User: A tryptophan sits in one strand of the site on this target, the CENP-V/GFA domain-containing protein from Dendrothele bispora. The binder is an antibody Fv.

Target: MSSSQTREGTCLCEANKFTVKGDPMSYFVCHCSNCKKQAGSAFTACVVFKDENIDLTGSQNMGQFADSKTKSGSTMIRHFCNKCGSTMLARPDQNHLPNNWIVPASLIEGHEAWTPQKEFFSENKCAFVKDLEIISTDKA

Starting design: VH: EVQLVESGGGLVQPGGSLRLSCAASGFTISNIWMHWVRQAPGKGLEWVASIDGYQGATYYADSVKGRFTISADTSKNTAYLQMNSLRAEDTAVYYCARPPQDINIPFLPGYWGQGTLVTVSS VL: DIQMTQSPSSLSASVGDRVTITCRASQSINIWLAWYQQKPGKAPKLLIYSASILASGVPSRFSGSRSGTDFTLTISSLQPEDFATYYCQQNLSTRQTFGEGTKVEIK

A model of the two together, with the target as the first chain:
Amino acid sequence: MSSSQTREGTCLCEANKFTVKGDPMSYFVCHCSNCKKQAGSAFTACVVFKDENIDLTGSQNMGQFADSKTKSGSTMIRHFCNKCGSTMLARPDQNHLPNNWIVPASLIEGHEAWTPQKEFFSENKCAFVKDLEIISTDKA
Amino acid sequence: EVQLVESGGGLVQPGGSLRLSCAASGFTISNIWMHWVRQAPGKGLEWVASIDGYQGATYYADSVKGRFTISADTSKNTAYLQMNSLRAEDTAVYYCARPPQDINIPFLPGYWGQGTLVTVSS
Amino acid sequence: DIQMTQSPSSLSASVGDRVTITCRASQSINIWLAWYQQKPGKAPKLLIYSASILASGVPSRFSGSRSGTDFTLTISSLQPEDFATYYCQQNLSTRQTFGEGTKVEIK
């Protein structure tokens, strides 16, 4: 049912547009310093899609950056909009693994319905993020 | 004007060594990706090695890994390819290249030198 | 590594002909494909990047297209200066690979 759903994603200026099909394979939060710098945020929130489920035909105005100094030890090829600078999709620099894309969830319409399942580098979590605990909504 | 001039090619015996140079002008090689791509006589293009001028990381084709070393000297505005343990199949014209100025695709050779011939033969 | 298979390996054509060259990737490279032109004794020249975008100064008779992992270079009306060898190149990642080349010869 959800696997047939198509959602649009865009950068801030909408010069780069893409579509995804179905739900993401995973949804994670990362607290590493590179991810924080790239996102301009206290953490990143990213979803993963298989290449067969993402159509980048409308995203031809992206630049690339090879981030070789990652905490994971893998080179990450990060993409950004050449016009507005929005952080866009990324992938590991590997040609022998499934070609999966890591996409900031906020670029994709309807992302608010998705819930992160994994958290990376939690030892680097900003102190204020610990205090953003939701008091249960079920009390009502 | 962007120019890349390769030098250091020549005839060498199997097992020998050569160092190729790529002198750059019209731009500074700091914060620039540089590539070596080779072409055996009558054959197609083969990527050999790259250096990331931003972070210093180096990348090699499997056919040359462990035998070739790419480096850059920003004070001389020159990239190098040190080739050791040369084999007959390394015979080729060696080009150095860099990405186009207005395109942020580091793995896209845009400006090319005219190449230097390396012949590995007894 | 990602293999790039070009076809045909060579073709003969006359000035004014429409020429089509194809390149297939062994796995998805999405849009990250370039086309190069090379004349004898010269370095390659970038024609097209990101599958379909013409490089600066390239005549509009050249165009590129993508269908899945199949990529096409088209010359709409062949000119005398277009007799050359053409290569596709994937630039999805740091480990670039080139097709075997297609030689376009005068008929």

How should I read the results?

Reply: Every structure and binding outcome here is a computer prediction, not a measurement. Numbering is sequential along each chain. Binder residues carry VH or VL, and unprefixed ones, like that tryptophan, W101, belong to the target. Each mutant is built on the current lead and compared with it.

User: Claim: VH F107Y binds better than the starting design. Agree or disagree?

Reply: Disagree; it is predicted to bind worse. In CDR-H3, phenylalanine rests against A66 and I77, while tyrosine keeps only I77. The added hydroxyl probably suits this nonpolar patch poorly.

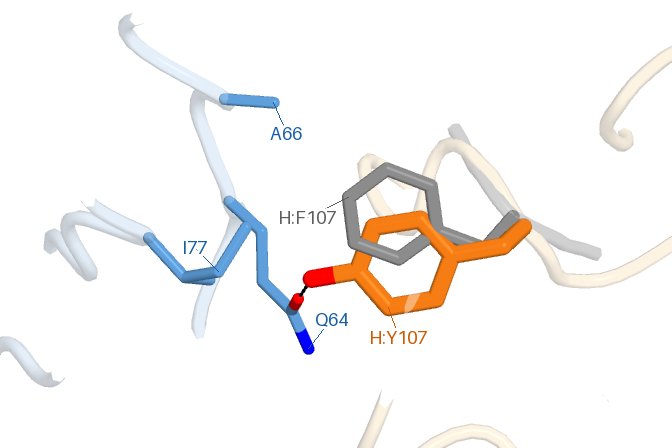
VH F107Y near target Q64, A66 and I77, with the old side chain gray, the new one orange and target residues blue. Here and below, any dashes link polar atoms that lie close in one sampled model; the text counts only contacts that most of the models share.

User: How does predicted affinity change with VL S93N?

Reply: It holds steady, so serine stays. Both small polar residues hydrogen-bond from CDR-L3 to N95, and asparagine's extra contact with D93 brings no evident benefit.

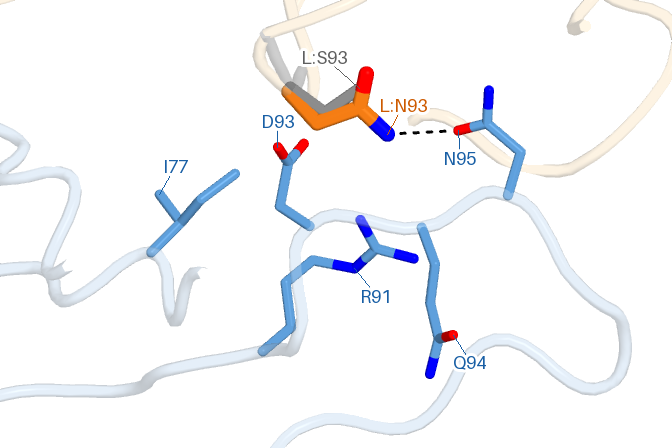
VL S93N near target R91, D93 and N95.

User: Is VL W32F affinity-enhancing, affinity-reducing or neutral?

Reply: Enhancing, by prediction, and it becomes the current lead. The CDR-L1 tryptophan lies against L56, M62, H79 and W101, and phenylalanine keeps all but M62. A smaller ring may fit more comfortably, though the contacts alone don't explain the gain.

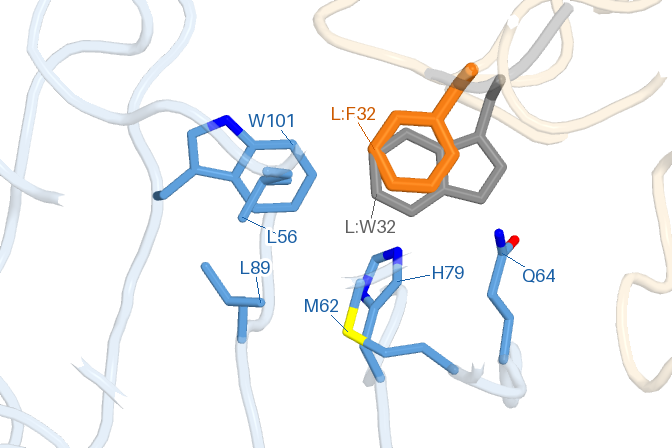
VL W32F near target L56, M62, H79 and W101.

User: VH Q55I/I105Q with VL F32L: keep or toss?

Reply: Toss; predicted binding worsens. In CDR-H2, VH Q55 hydrogen-bonds to S68 and leans on F65 and K69, whereas isoleucine merely grazes S68. VL L32 gives up the ring's close packing, and VH 105 in CDR-H3 makes only glancing contact either way. Backbone hydrogen bonds to N82 and Q64 appear elsewhere, while one to T75 goes. No single replacement can be blamed.

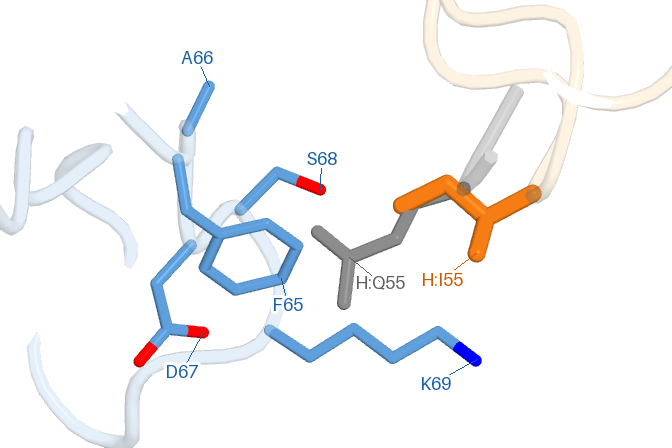
VH Q55I near target F65, S68 and K69.

User: Would you agree that VL S52L improves on the current lead?

Reply: No, predicted binding is about equal, and serine stays. Leucine cannot make this CDR-L2 serine's hydrogen bond to Q60, and the VL S50 backbone loses its own. Those bonds appear dispensable.

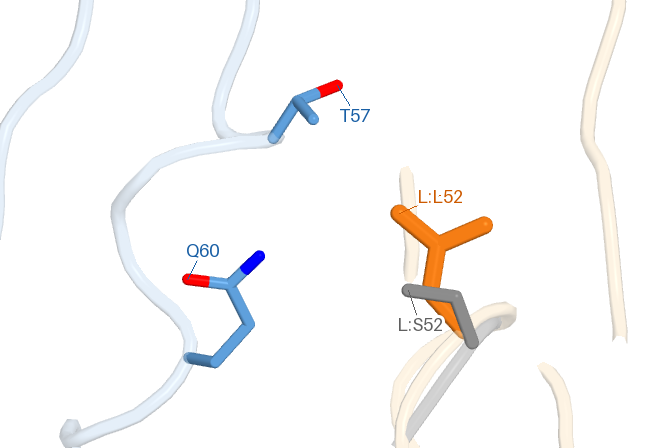
VL S52L near target T57 and Q60.

User: Describe the effect of VH N104S with VL S28K/S50L.

Reply: Predicted affinity falls, so the set is dropped. In CDR-H3, VH N104 contacts G63 and F80 and hydrogen-bonds to N82; the shorter serine retains only the backbone pairing with Q64. VL K28 in CDR-L1 touches D51 and E52 but loses the hydrogen bond to D51, and VL L50 in CDR-L2 loses the one to Q60. Any of these losses could contribute.

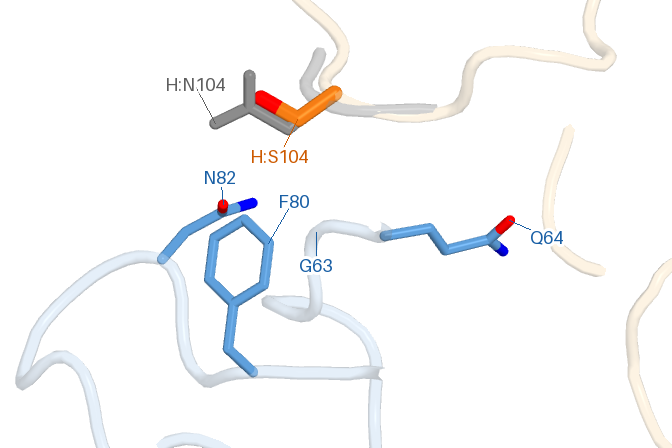
VH N104S near target G63, Q64, F80 and N82.

User: Categorise VH I103L/I105L with VL I53V.

Reply: Affinity-enhancing in the model, making this the current lead. In CDR-H3, VH 103 goes from no stable contact to a backbone hydrogen bond with N82. VH L105 settles against Q64, which isoleucine only brushed, and VH F107 joins it there. VL 53 in CDR-L2 touches Q60 as before, while VL L92 loses a backbone bond to R91. Leucine, branching farther from the backbone, may let CDR-H3 seat better, but the three share the credit.

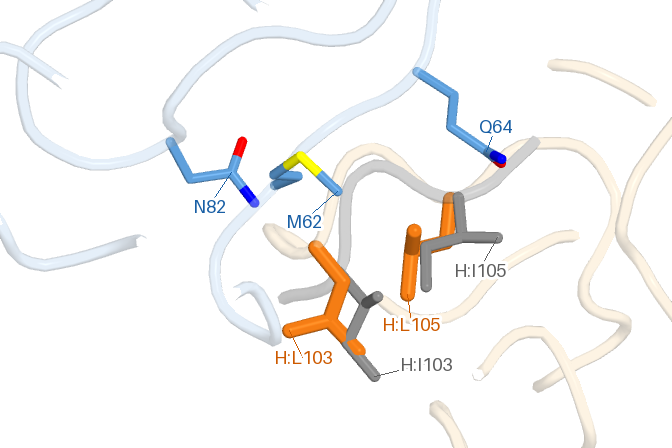
VH I103L/I105L near target M62, Q64 and N82.

User: Keep or toss VL T94A?

Reply: Either, since predicted binding is unaffected; threonine stays. Alanine loses this CDR-L3 side chain's hydrogen bond and packing with D93 but keeps the backbone bond. New bonds from VL S93 to D93 and VL L92 to R91 may compensate.

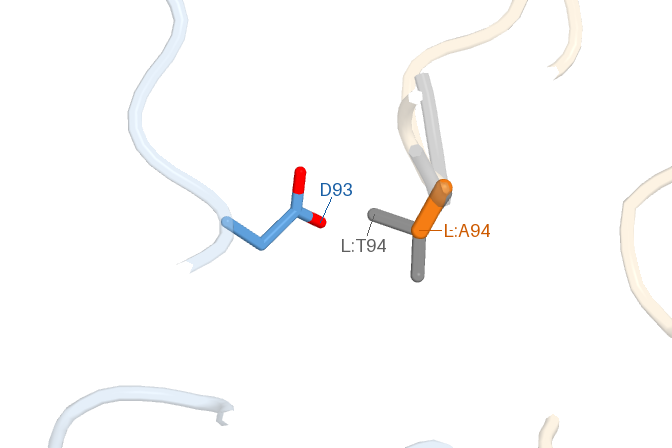
VL T94A near target D93.

User: Claim: VL R95S is a better binder than the current lead.

Reply: Disagree; the prediction is about equal, so arginine stays. This CDR-L3 position bonds to target N95 through its backbone, which serine does too.

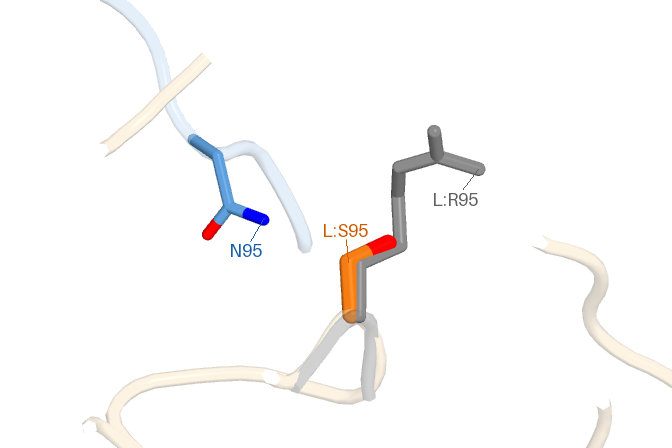
VL R95S near target N95.

User: What happens to predicted affinity with VH Y59R?

Reply: It stays level, and tyrosine remains. Here the CDR-H2 tyrosine only skims the target, while arginine hydrogen-bonds to T75 and forms a salt bridge with D93. However, VH Q55 loses its F65 contact and one bond to S68, possibly cancelling the gain.

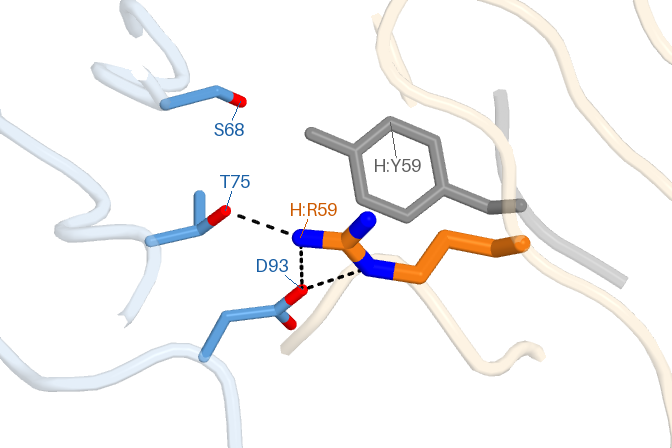
VH Y59R near target S68, T75 and D93.

User: How would you classify VH L103G with VL N30D/S93I?

Reply: As affinity-reducing in the prediction, so it is discarded. Flexible glycine loses the backbone bond to N82, and neighbouring VH N104 lets go of F80 and N82. In CDR-L1, VL D30 loses hydrogen bonds to D51 and I54 and puts negative charge near D55. VL I93 cannot make serine's bond to N95. This mutant cannot separate those effects.

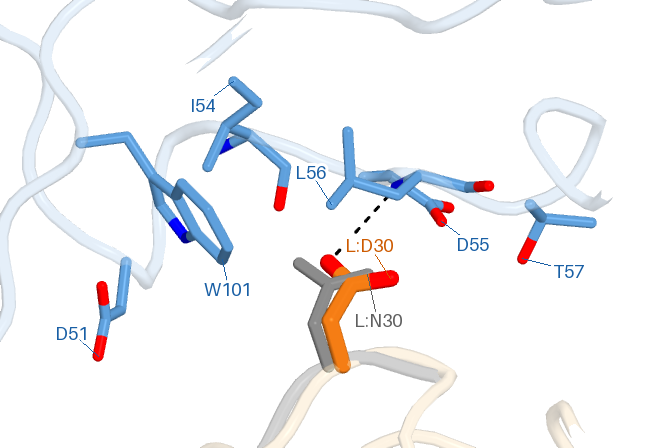
VL N30D near target D51, I54, D55 and L56.

User: And VL N30D alone: keep or toss?

Reply: Either; modelled binding is about unchanged, and asparagine stays. Aspartate again sits near D55 and loses the D51 and I54 bonds, but holds on to L56. The contacts don't explain this tolerance. The previous drop presumably involves the other replacements, alone or in combination.

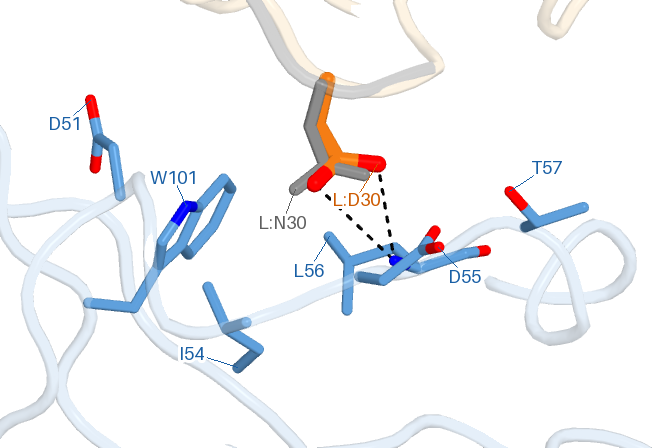
VL N30D alone, near target D51, D55 and L56.

User: VH D52P beats the current lead. Agree?

Reply: Disagree; predicted binding is similar, so it is not adopted. The CDR-H2 aspartate just brushes A66 and S68, and proline makes no lasting contact. VH Q55 also loses its hold on F65 and S68, suggesting those contacts are not essential.

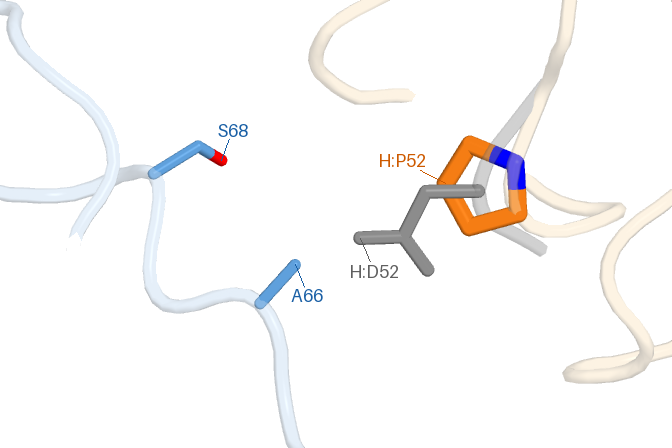
VH D52P near target A66 and S68.

User: Describe the change in predicted affinity from VL N30Q.

Reply: It rises, giving a new current lead. Glutamine keeps asparagine's hydrogen bonds to D51 and the I54 and L56 backbone, adds one to the D51 backbone, and extends its packing from L56 to D51 and W101. VL I31 and VL R66 gain contacts with T57, although VL F32 leaves L56 and W101. The extra methylene probably lets the amide reach farther into the site.

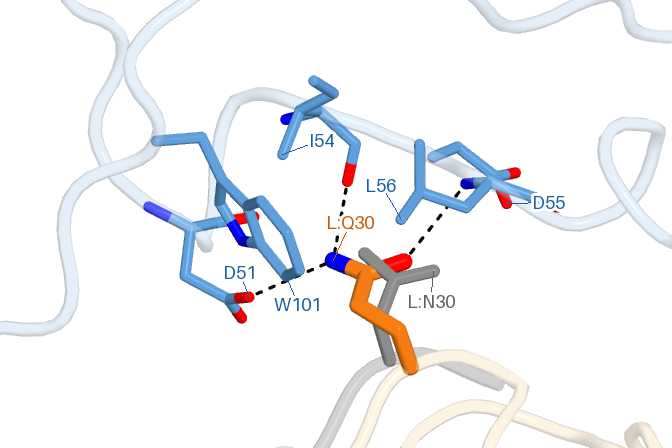
VL N30Q near target D51, I54, L56 and W101.

User: Is VL S28P enhancing, reducing or neutral?

Reply: Neutral, as computed, so serine stays. Proline trades the hydrogen bond to D51 for packing against it, and VL I31 loses touch with L56. Either way of meeting D51 seems acceptable.

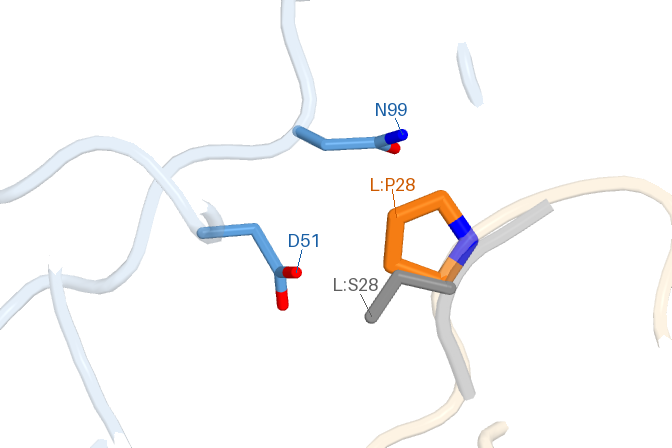
VL S28P near target D51 and N99.

User: Keep or toss VL T94Y?

Reply: Either; predicted binding barely moves, and threonine remains. Tyrosine still hydrogen-bonds to D93 and lies against it, but loses the backbone bond. Together with the alanine result, this suggests side-chain size matters little here.

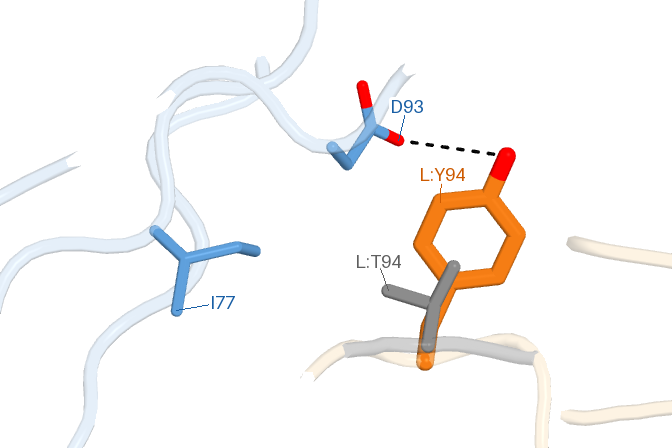
VL T94Y near target I77 and D93.

User: Which design is best overall?

Reply: The one carrying VH I103L/I105L and VL N30Q/W32F/I53V. It is predicted to bind far better than the start, with a confidently modelled interface.

Final design: VH: EVQLVESGGGLVQPGGSLRLSCAASGFTISNIWMHWVRQAPGKGLEWVASIDGYQGATYYADSVKGRFTISADTSKNTAYLQMNSLRAEDTAVYYCARPPQDLNLPFLPGYWGQGTLVTVSS VL: DIQMTQSPSSLSASVGDRVTITCRASQSIQIFLAWYQQKPGKAPKLLIYSASVLASGVPSRFSGSRSGTDFTLTISSLQPEDFATYYCQQNLSTRQTFGEGTKVEIK

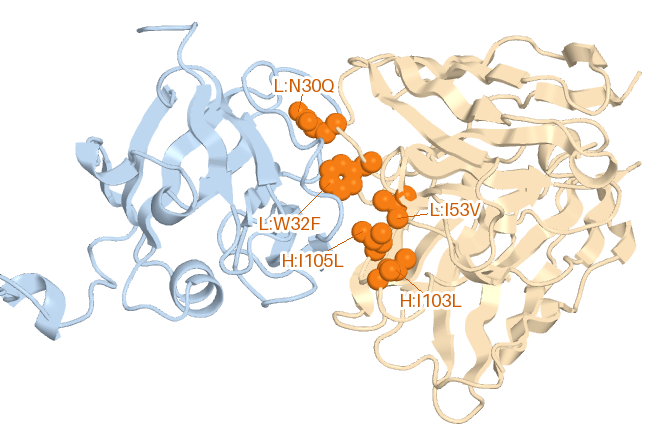
The whole final complex, with the target pale blue, the binder pale orange and side chains that differ from the start as orange spheres.

User: So what does this target want from a binder?

Reply: The predictions favor an interface carried by CDR-H3 and CDR-L1. In CDR-H3, they favor phenylalanine at VH 107 against A66 and I77. Leucines at VH 103 and 105 flanking VH N104 engage Q64, F80 and N82, though none of these three is tested alone. In CDR-L1, they favor glutamine's long, neutral amide at VL 30, reaching D51, the I54 and L56 backbone and W101, and phenylalanine over tryptophan at VL 32, beside H79.

They disfavor tyrosine at VH 107 and, less certainly because other replacements accompany them, glycine at VH 103, serine at VH 104 and leucine at VL 32. Individual replacements at VH 52 and 59 and VL 28, 52, 93, 94 and 95 leave predicted binding about level, even when they add a salt bridge or remove a hydrogen bond.